# Side-chain recognition at an archaeal PD-(D/E)XK domain

The target is a PD-(D/E)XK endonuclease-like domain-containing protein from Candidatus Woesearchaeota archaeon.

Target sequence: MVYRFSPSSLSLLKECERCFWLAFNKGIKRPEGIFSSLPMGVDMALKKHFDAYRGKGSVPPVLRGLSVRLFDNMEVLSVWRNNFKGVSWKDAEGNVLRGAVDDLLEKNGKLIILDYKTRGFPLKEDASSYYQDQLDIYSFLLVKNGYAVEDYAYLLYYYPSKAHENGDLDFTKELVKMNVDAGNAEKILSKALRVLKGEMPASSETCGWCAWLKVCTKNAAQLK

Starting minibinder: DEYVEALLKFMQEGVKNKDEKGFIKALSFLYRYEKYNGELPKSESAELFKLIKEFKKFKKVPFD

Predicted starting complex, target first:
Amino acid sequence: MVYRFSPSSLSLLKECERCFWLAFNKGIKRPEGIFSSLPMGVDMALKKHFDAYRGKGSVPPVLRGLSVRLFDNMEVLSVWRNNFKGVSWKDAEGNVLRGAVDDLLEKNGKLIILDYKTRGFPLKEDASSYYQDQLDIYSFLLVKNGYAVEDYAYLLYYYPSKAHENGDLDFTKELVKMNVDAGNAEKILSKALRVLKGEMPASSETCGWCAWLKVCTKNAAQLK
Amino acid sequence: DEYVEALLKFMQEGVKNKDEKGFIKALSFLYRYEKYNGELPKSESAELFKLIKEFKKFKKVPFD
């Protein structure tokens, strides 16, 4: 069987192997979270903001002092930003890994991943580690498509921080540098394939959906 | 609750038609409903458990 992976579908592997196995092998999806349109709208606005600077050959204030350029091939970037196209790679078995990137920087002939993270509140200590696998996957994809990629990436956090008396909101921008390792993406893919080719795994101990199902199953078994 | 009744009806059709995907999808909406609204009333919970028991006659995944 040929599988199609993304950073988001591979994040499910880390959350619960059983949910991951069921989604891919049985088409049984775990419940989706609450969806909000505000972060999506802010993300679109950030892309326009960066693209305006890209068109002028300069960088937004948040990037000043980094000695970087915005990646300026908009034809390539628009494809890589498209959720249905993205940056893709196919392994020898025909399995596909695909991810849509937010933005790219360039320094000394190498690409640097820039990923927007719109939030409702300030960054918690270790929260950036949650995105490590995603960044490593983007690095892997770009390398496999023939690009030189730096061993670090940036997360750009963007969240509301102050309301003014007139109702205007200020947003705080926070740039976090992350080391990236394309080799981790290979490990994630290897594990994903091993899990999917095996028997249905045990649920994660922290998976609320699987826990709820066990309770319902127990109660159902107690009916005469 | 009209929403819960509709989901239970959808699950009844899933049992009748042996529709695993449809049954589990409706079940996932009940999971979210209980998470945000609290436990179902006893009569609706009893119907839920009855439907799970009936469905398990055909399919055991993801129920162990």

Every structure here is a prediction, and every binding outcome is inferred from those structures rather than measured.

## Helix 2 beside the target's Pro31

The first variant is S28D/Y31W. Binder Ser28 rests against the target's Pro31 and Trp209, while binder Tyr31 contacts both, along with Gly208 and Trp212, and hydrogen-bonds to the Trp209 backbone. Predicted binding is far weaker, and no reliable complex emerges. Tryptophan may fit the tyrosine's niche badly, or aspartate may be costly to bury.

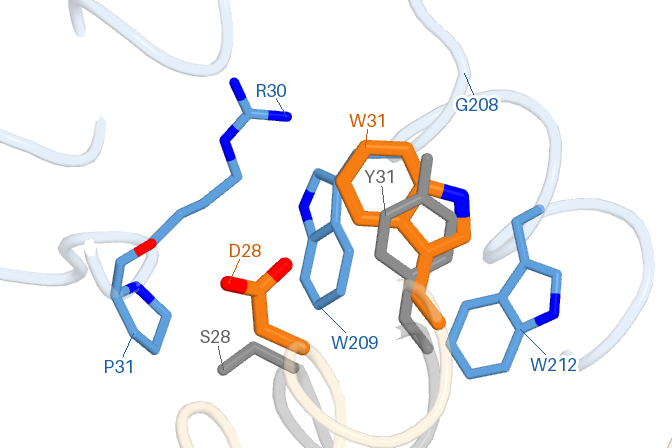
S28D/Y31W near target Pro31, Trp209 and Trp212, with old side chains gray, new ones orange and target residues blue. In every panel, a dashed line is a polar contact in that particular model; the text counts only contacts that most of the models share.

S28Q/E34T/K50S changes the same serine, the glutamate that hydrogen-bonds to target Trp212, and a lysine that grazes target Leu223. Predicted affinity increases, and this variant becomes the running best. Gln28 keeps the serine's contacts and adds a hydrogen bond to the target's Lys29 backbone, while Thr34 and Ser50 make only faint contact. Glutamine's longer reach plausibly helps, though its share cannot be separated.

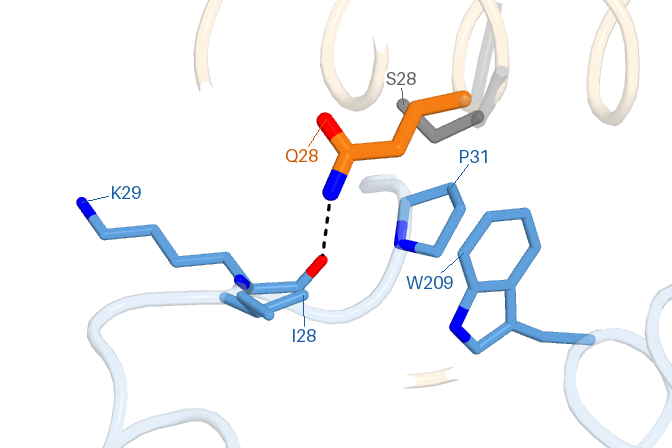
S28Q beside target Ile28, Lys29, Pro31 and Trp209.

## Helix 3 and the tail around the target's Thr217

In the running best, Lys56 lies against target Thr217 and Asp64 forms a salt bridge with target Arg18. K56E/D64N is a better predicted binder and is carried forward. Glu56 only brushes Thr217, and Asn64 gives up the salt bridge for glancing contacts with target Lys214, Thr217 and Lys218. These contacts do not explain the gain, although binder helix 2 picks up packing against target Ile28, Arg30 and Trp212.

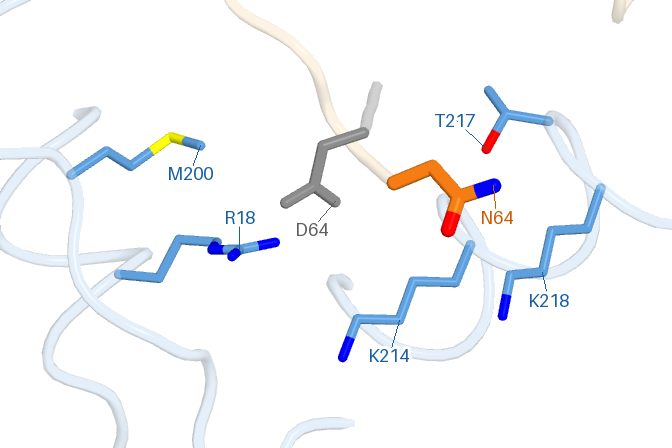
D64N among target Arg18, Lys214, Thr217 and Lys218.

R32Y/F49M/E56A replaces the arginine that hydrogen-bonds to the target's Glu32 backbone, the phenylalanine lying on target Thr217 and Ala220, and the new glutamate. Predicted affinity decreases sharply, leaving the binder without a credible placement. Losing the arginine's hydrogen bond or the phenylalanine's flat surface could be responsible.

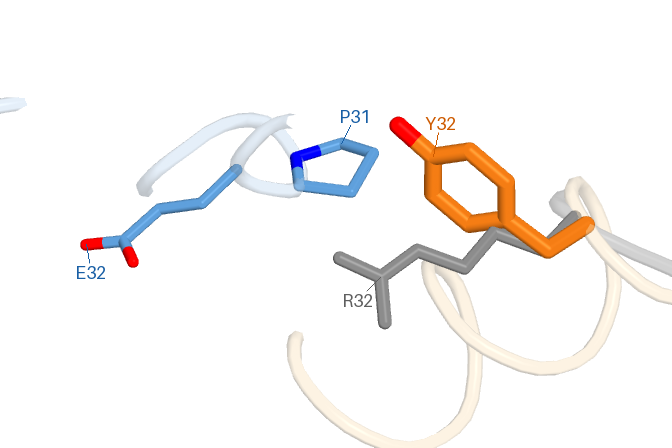
R32Y overlaid on the earlier pose, near target Pro31 and Glu32.

Binder Ile52 sits against target Cys216 and Thr217, and Pro62 against target Met200. With I52L/P62K, predicted binding is stronger, giving a new running best. Leu52 keeps both partners, whereas Lys62 hardly reaches Met200. Binder Lys53 gains a hydrogen bond to the Thr217 backbone, and Glu56 and Phe63 settle against that threonine. Leucine may seat the helix better, or removing proline may free the tail.

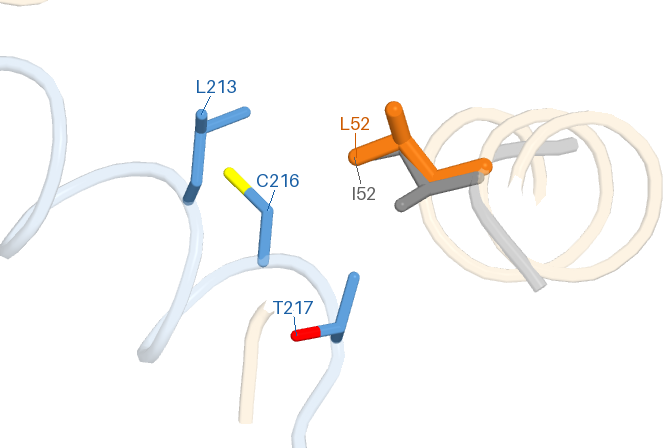
I52L beside target Leu213, Cys216 and Thr217.

L30A/L48M/E56T alters two leucines that touch target Trp212, with Leu48 also reaching Cys216, and the glutamate now on Thr217. It is a much poorer predicted binder. Ala30 still meets Trp212, but Met48 and Thr56 hold no lasting contact, and Lys53 loses its hydrogen bond. Helix 3 appears to loosen, perhaps because flexible methionine fills the leucine's place poorly.

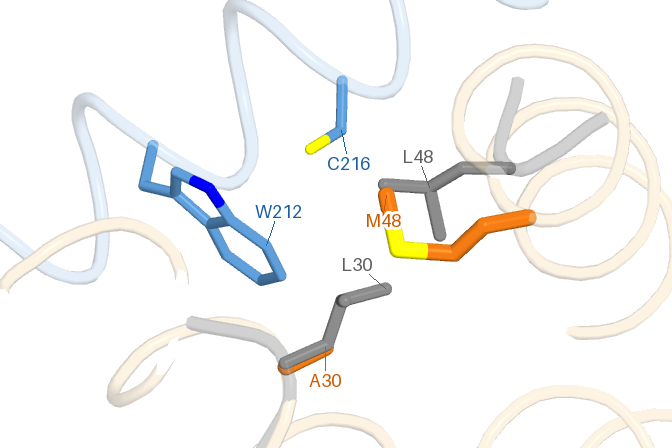
L30A/L48M near target Trp212 and Cys216.

R32K/F49W/F55V involves Arg32, bonded to the target's Glu32 backbone, Phe49, now spread over target Thr217, Lys218 and Asn219, and Phe55, which covers target Ile28. Predicted binding is much weaker, with no trustworthy docking. Each mutation keeps the broad chemical class but changes size, so reach and shape probably matter.

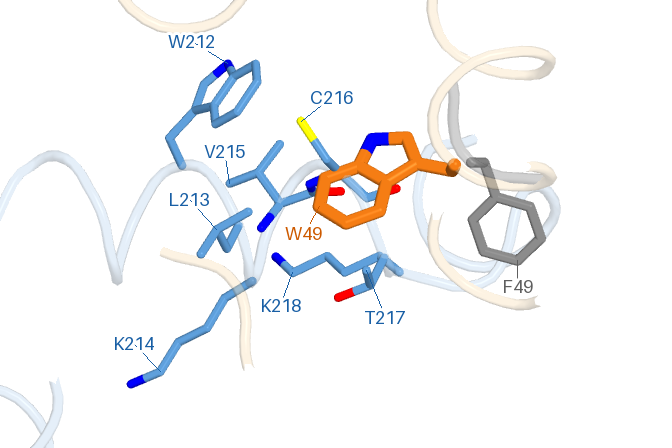
F49W overlaid on the earlier pose, beside target residues Trp212 through Lys218.

K53N/F55V shortens the lysine bonded to the target's Thr217 backbone and the phenylalanine on target Ile28. Predicted affinity decreases steeply, and the binder's position becomes uncertain. Asparagine may be too short to make the bond, and valine may leave a gap, but neither is tested alone.

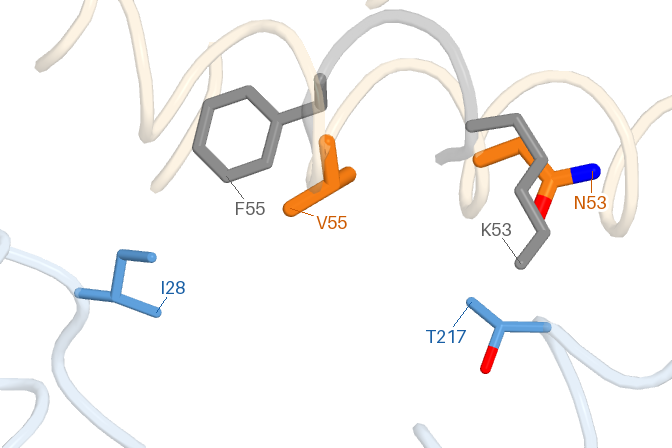
K53N/F55V overlaid on the earlier pose, with target Ile28 and Thr217.

## The target's Ile28 and tryptophan patch

Binder Leu27 nestles among target Trp209, Trp212 and Leu213. Lys59 lies along target Lys26 and Ile28, and both it and Lys60 hydrogen-bond to Lys26 through their backbones. L27F/K59L/K60R proves a far poorer predicted binder, with no well-defined complex. Crowding by a rigid ring at position 27 is a likely cause, since the other two mutations could in principle keep those backbone bonds.

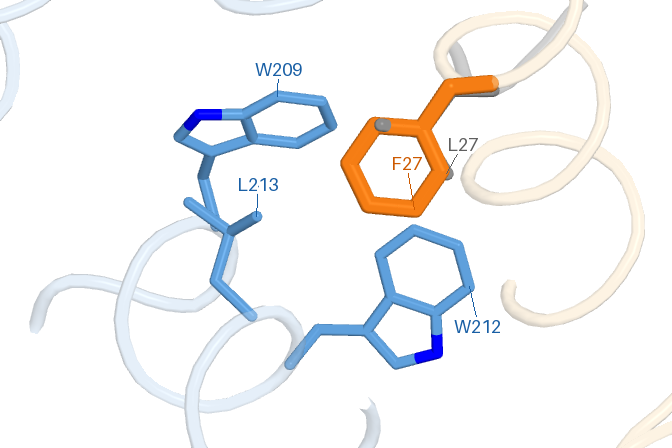
L27F against target Trp209, Trp212 and Leu213.

I24L/E56V changes the isoleucine touching target Ile28 and the glutamate touching target Thr217. Predicted binding is far weaker, and no dependable arrangement is found. Leucine moves a branch point that may matter for fit, while valine removes a charge and is less comfortable in a helix.

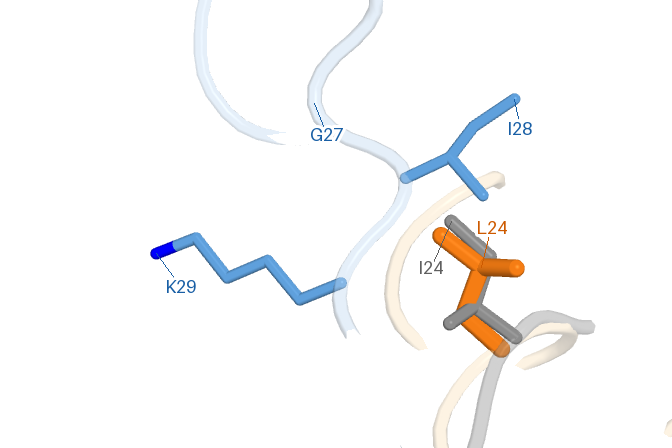
I24L near target Gly27, Ile28 and Lys29.

F55L/K59M replaces two residues that contact target Ile28, the lysine also hydrogen-bonding to target Lys26. Predicted affinity is essentially unchanged, and the running best stands. Leu55 has no persistent target contact, so the ring's contact with Ile28 seems dispensable here. Met59 preserves the packing and the bond made by its own backbone, suggesting that a long, unbranched chain matters more than charge.

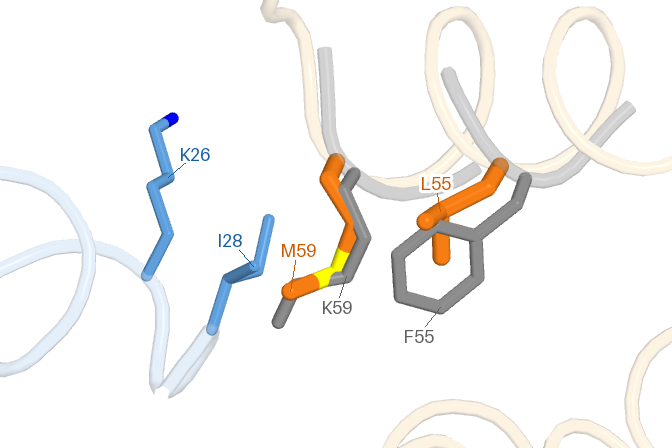
F55L/K59M beside target Lys26 and Ile28.

L48R/F55Q puts polar side chains in place of the leucine on target Trp212 and Cys216 and the phenylalanine on target Ile28. The variant is a much poorer predicted binder and cannot be placed with confidence. Burying arginine against a nonpolar patch is probably costly, and glutamine may weaken the binder's own hydrophobic packing.

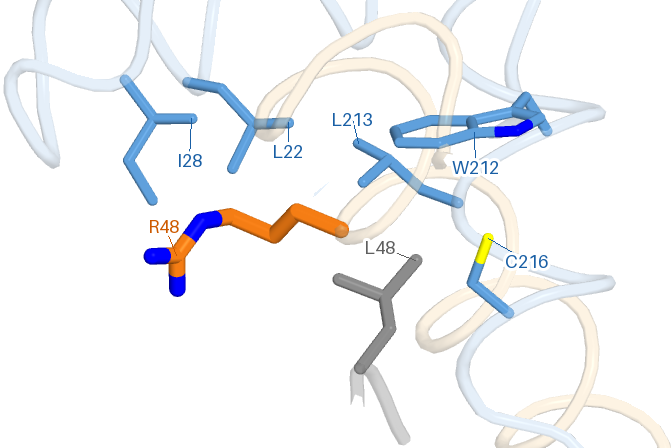
L48R overlaid on the earlier pose, near target Trp212, Leu213 and Cys216.

L27F/E56D enlarges the leucine among target Trp209, Trp212 and Leu213 and shortens the glutamate on Thr217. Predicted affinity decreases greatly, without a convincing bound structure. Both variants carrying Phe27 fare this way, which strengthens the case for crowding, though aspartate may also destabilize helix 3.

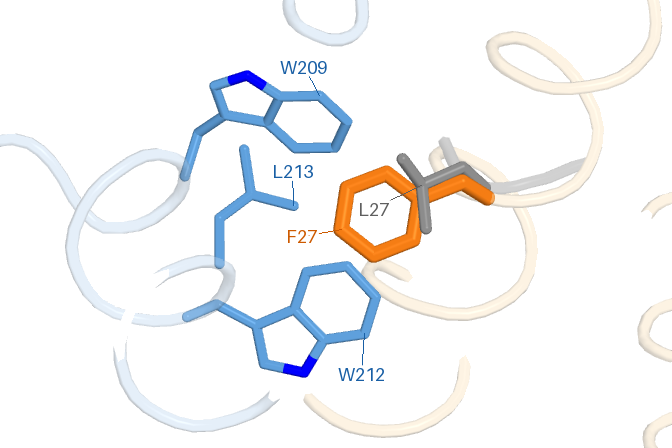
L27F overlaid on the earlier pose, among target Trp209, Trp212 and Leu213.

Y31L/K60Y exchanges the tyrosine that contacts target Pro31 and both tryptophans, and the lysine whose backbone bonds to target Lys26. Predicted binding is much weaker, and the binding mode is unresolved. Leucine lacks tyrosine's ring and hydroxyl. Together with the earlier Y31W variant, this suggests a need for both, although each came with another mutation.

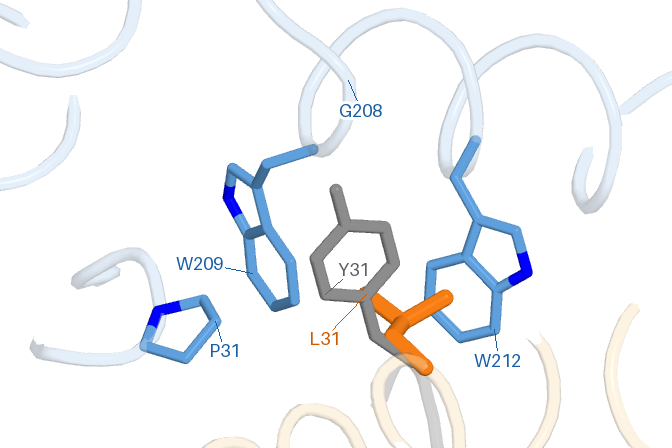
Y31L overlaid on the earlier pose, with target Pro31, Gly208, Trp209 and Trp212.

## The tail anchor and the helix 3 face

Binder Phe63 fits among target Leu22, Ile28, Leu213 and Thr217, with its backbone bonded to target Arg18, while Phe55 covers Ile28. F55E/F63W gives far weaker predicted binding. The binder shifts, neither new side chain holds a stable contact, and Leu48 and Phe49 lose target partners. Tryptophan may overfill the hollow, and glutamate brings charge to a nonpolar spot.

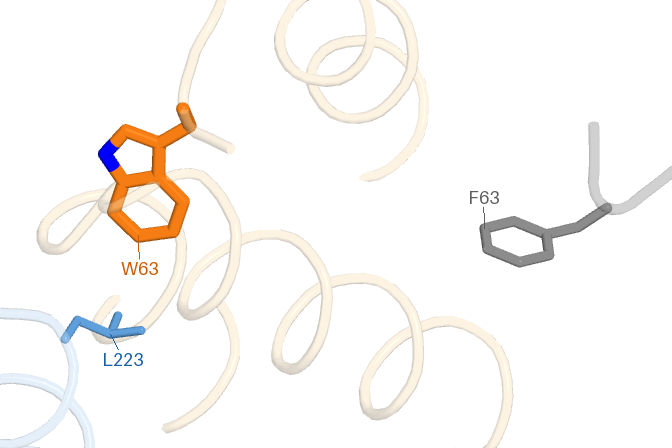
F63W with the old binder laid onto the new pose, showing target Leu223.

L48E/K59P replaces the leucine against target Trp212 and Cys216 and the lysine bonded to target Lys26. Predicted affinity decreases drastically, and no reliable pose remains. Glutamate would bury a charge, while proline, which lacks an amide hydrogen, could distort the backbone that meets Lys26.

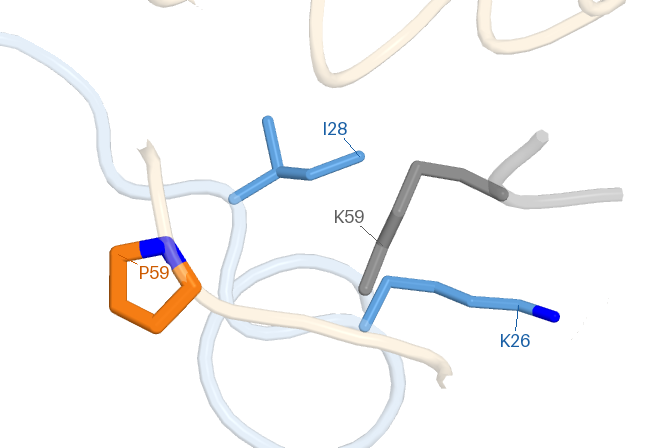
K59P overlaid on the earlier pose, beside target Lys26 and Ile28.

I24T/F49A trims the isoleucine on target Ile28 and the phenylalanine across target Thr217, Lys218 and Asn219. The result is a far poorer predicted binder. Thr24 still meets Ile28, but Ala49 touches only target Ala220, and binder Tyr31 and Lys53 lose their hydrogen bonds to the target backbone. The phenyl ring may help keep the wider interface aligned.

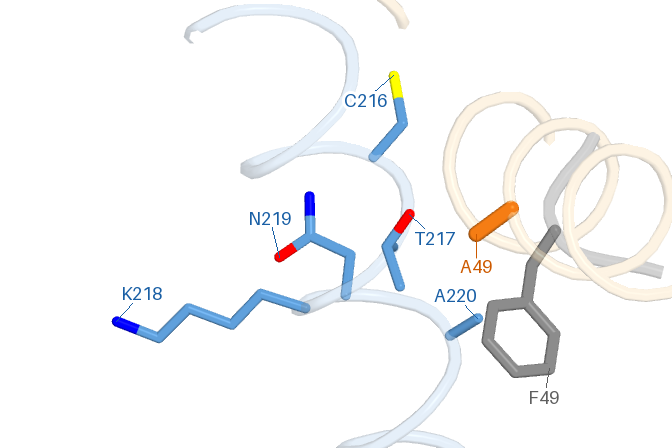
F49A near target Cys216 through Ala220.

L48I/L52E changes two leucines that share target Cys216, with Leu48 also on Trp212 and Leu52 on Thr217. Predicted binding is much weaker, with no secure placement. Position 52 accepts both isoleucine and leucine, so charge there is a likely problem, though the altered branching at 48 may contribute.

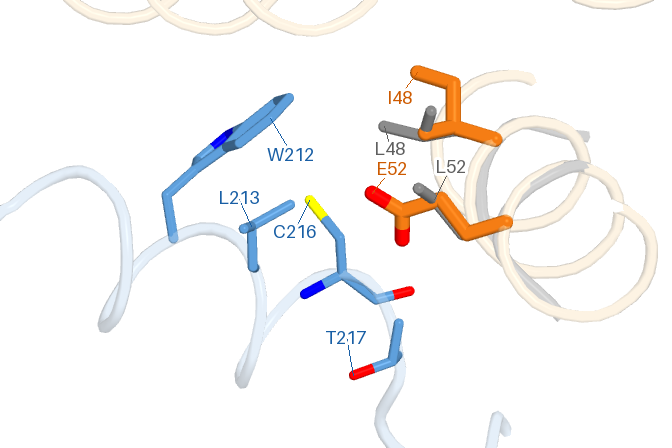
L48I/L52E overlaid on the earlier pose, with target Trp212, Leu213, Cys216 and Thr217.

## What the target wants

The overall best design carries S28Q/E34T/K50S/I52L/K56E/P62K/D64N. Its predicted binding is far stronger than that of the starting design, and its interface is modelled with confidence.

Final minibinder: DEYVEALLKFMQEGVKNKDEKGFIKALQFLYRYTKYNGELPKSESAELFSLLKEFEKFKKVKFN

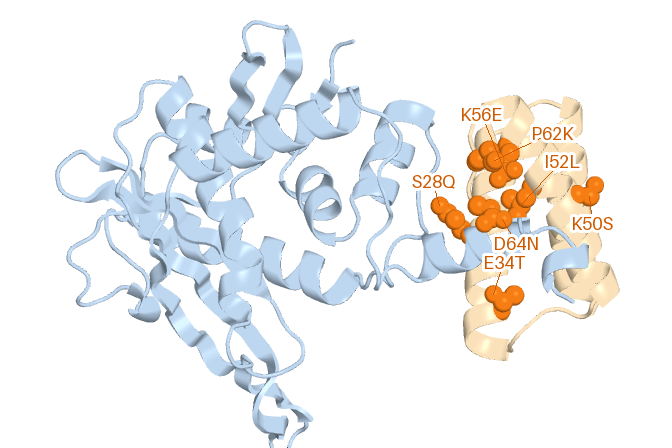
The final complex, with the target pale blue, the binder pale orange and side chains that differ from the start as orange spheres.

The predictions favor closely fitted nonpolar side chains over the target's Trp209, Trp212, Leu213 and Cys216: leucine at binder positions 27, 30, 48 and 52, and tyrosine at 31 for both packing and hydrogen bonding. They also favor Ile24 against target Ile28, Phe49 over target Thr217, and Phe63 in the hollow beside target Leu22.

Around this core, the preferred polar residues are long enough to reach the target's backbone, namely Gln28, Arg32 and Lys53. Glutamate fares best at 56, though its contacts do not show why. Positions 55 and 59 tolerate leucine and methionine together, and the salt bridge to target Arg18 appears unnecessary.

The predictions argue against larger rings at 27, 31, 49 and 63, a much smaller side chain at 49, charge at 48, 52 or 55, and proline at 59. Because every variant combines mutations, these preferences are inferences, best supported where several variants agree.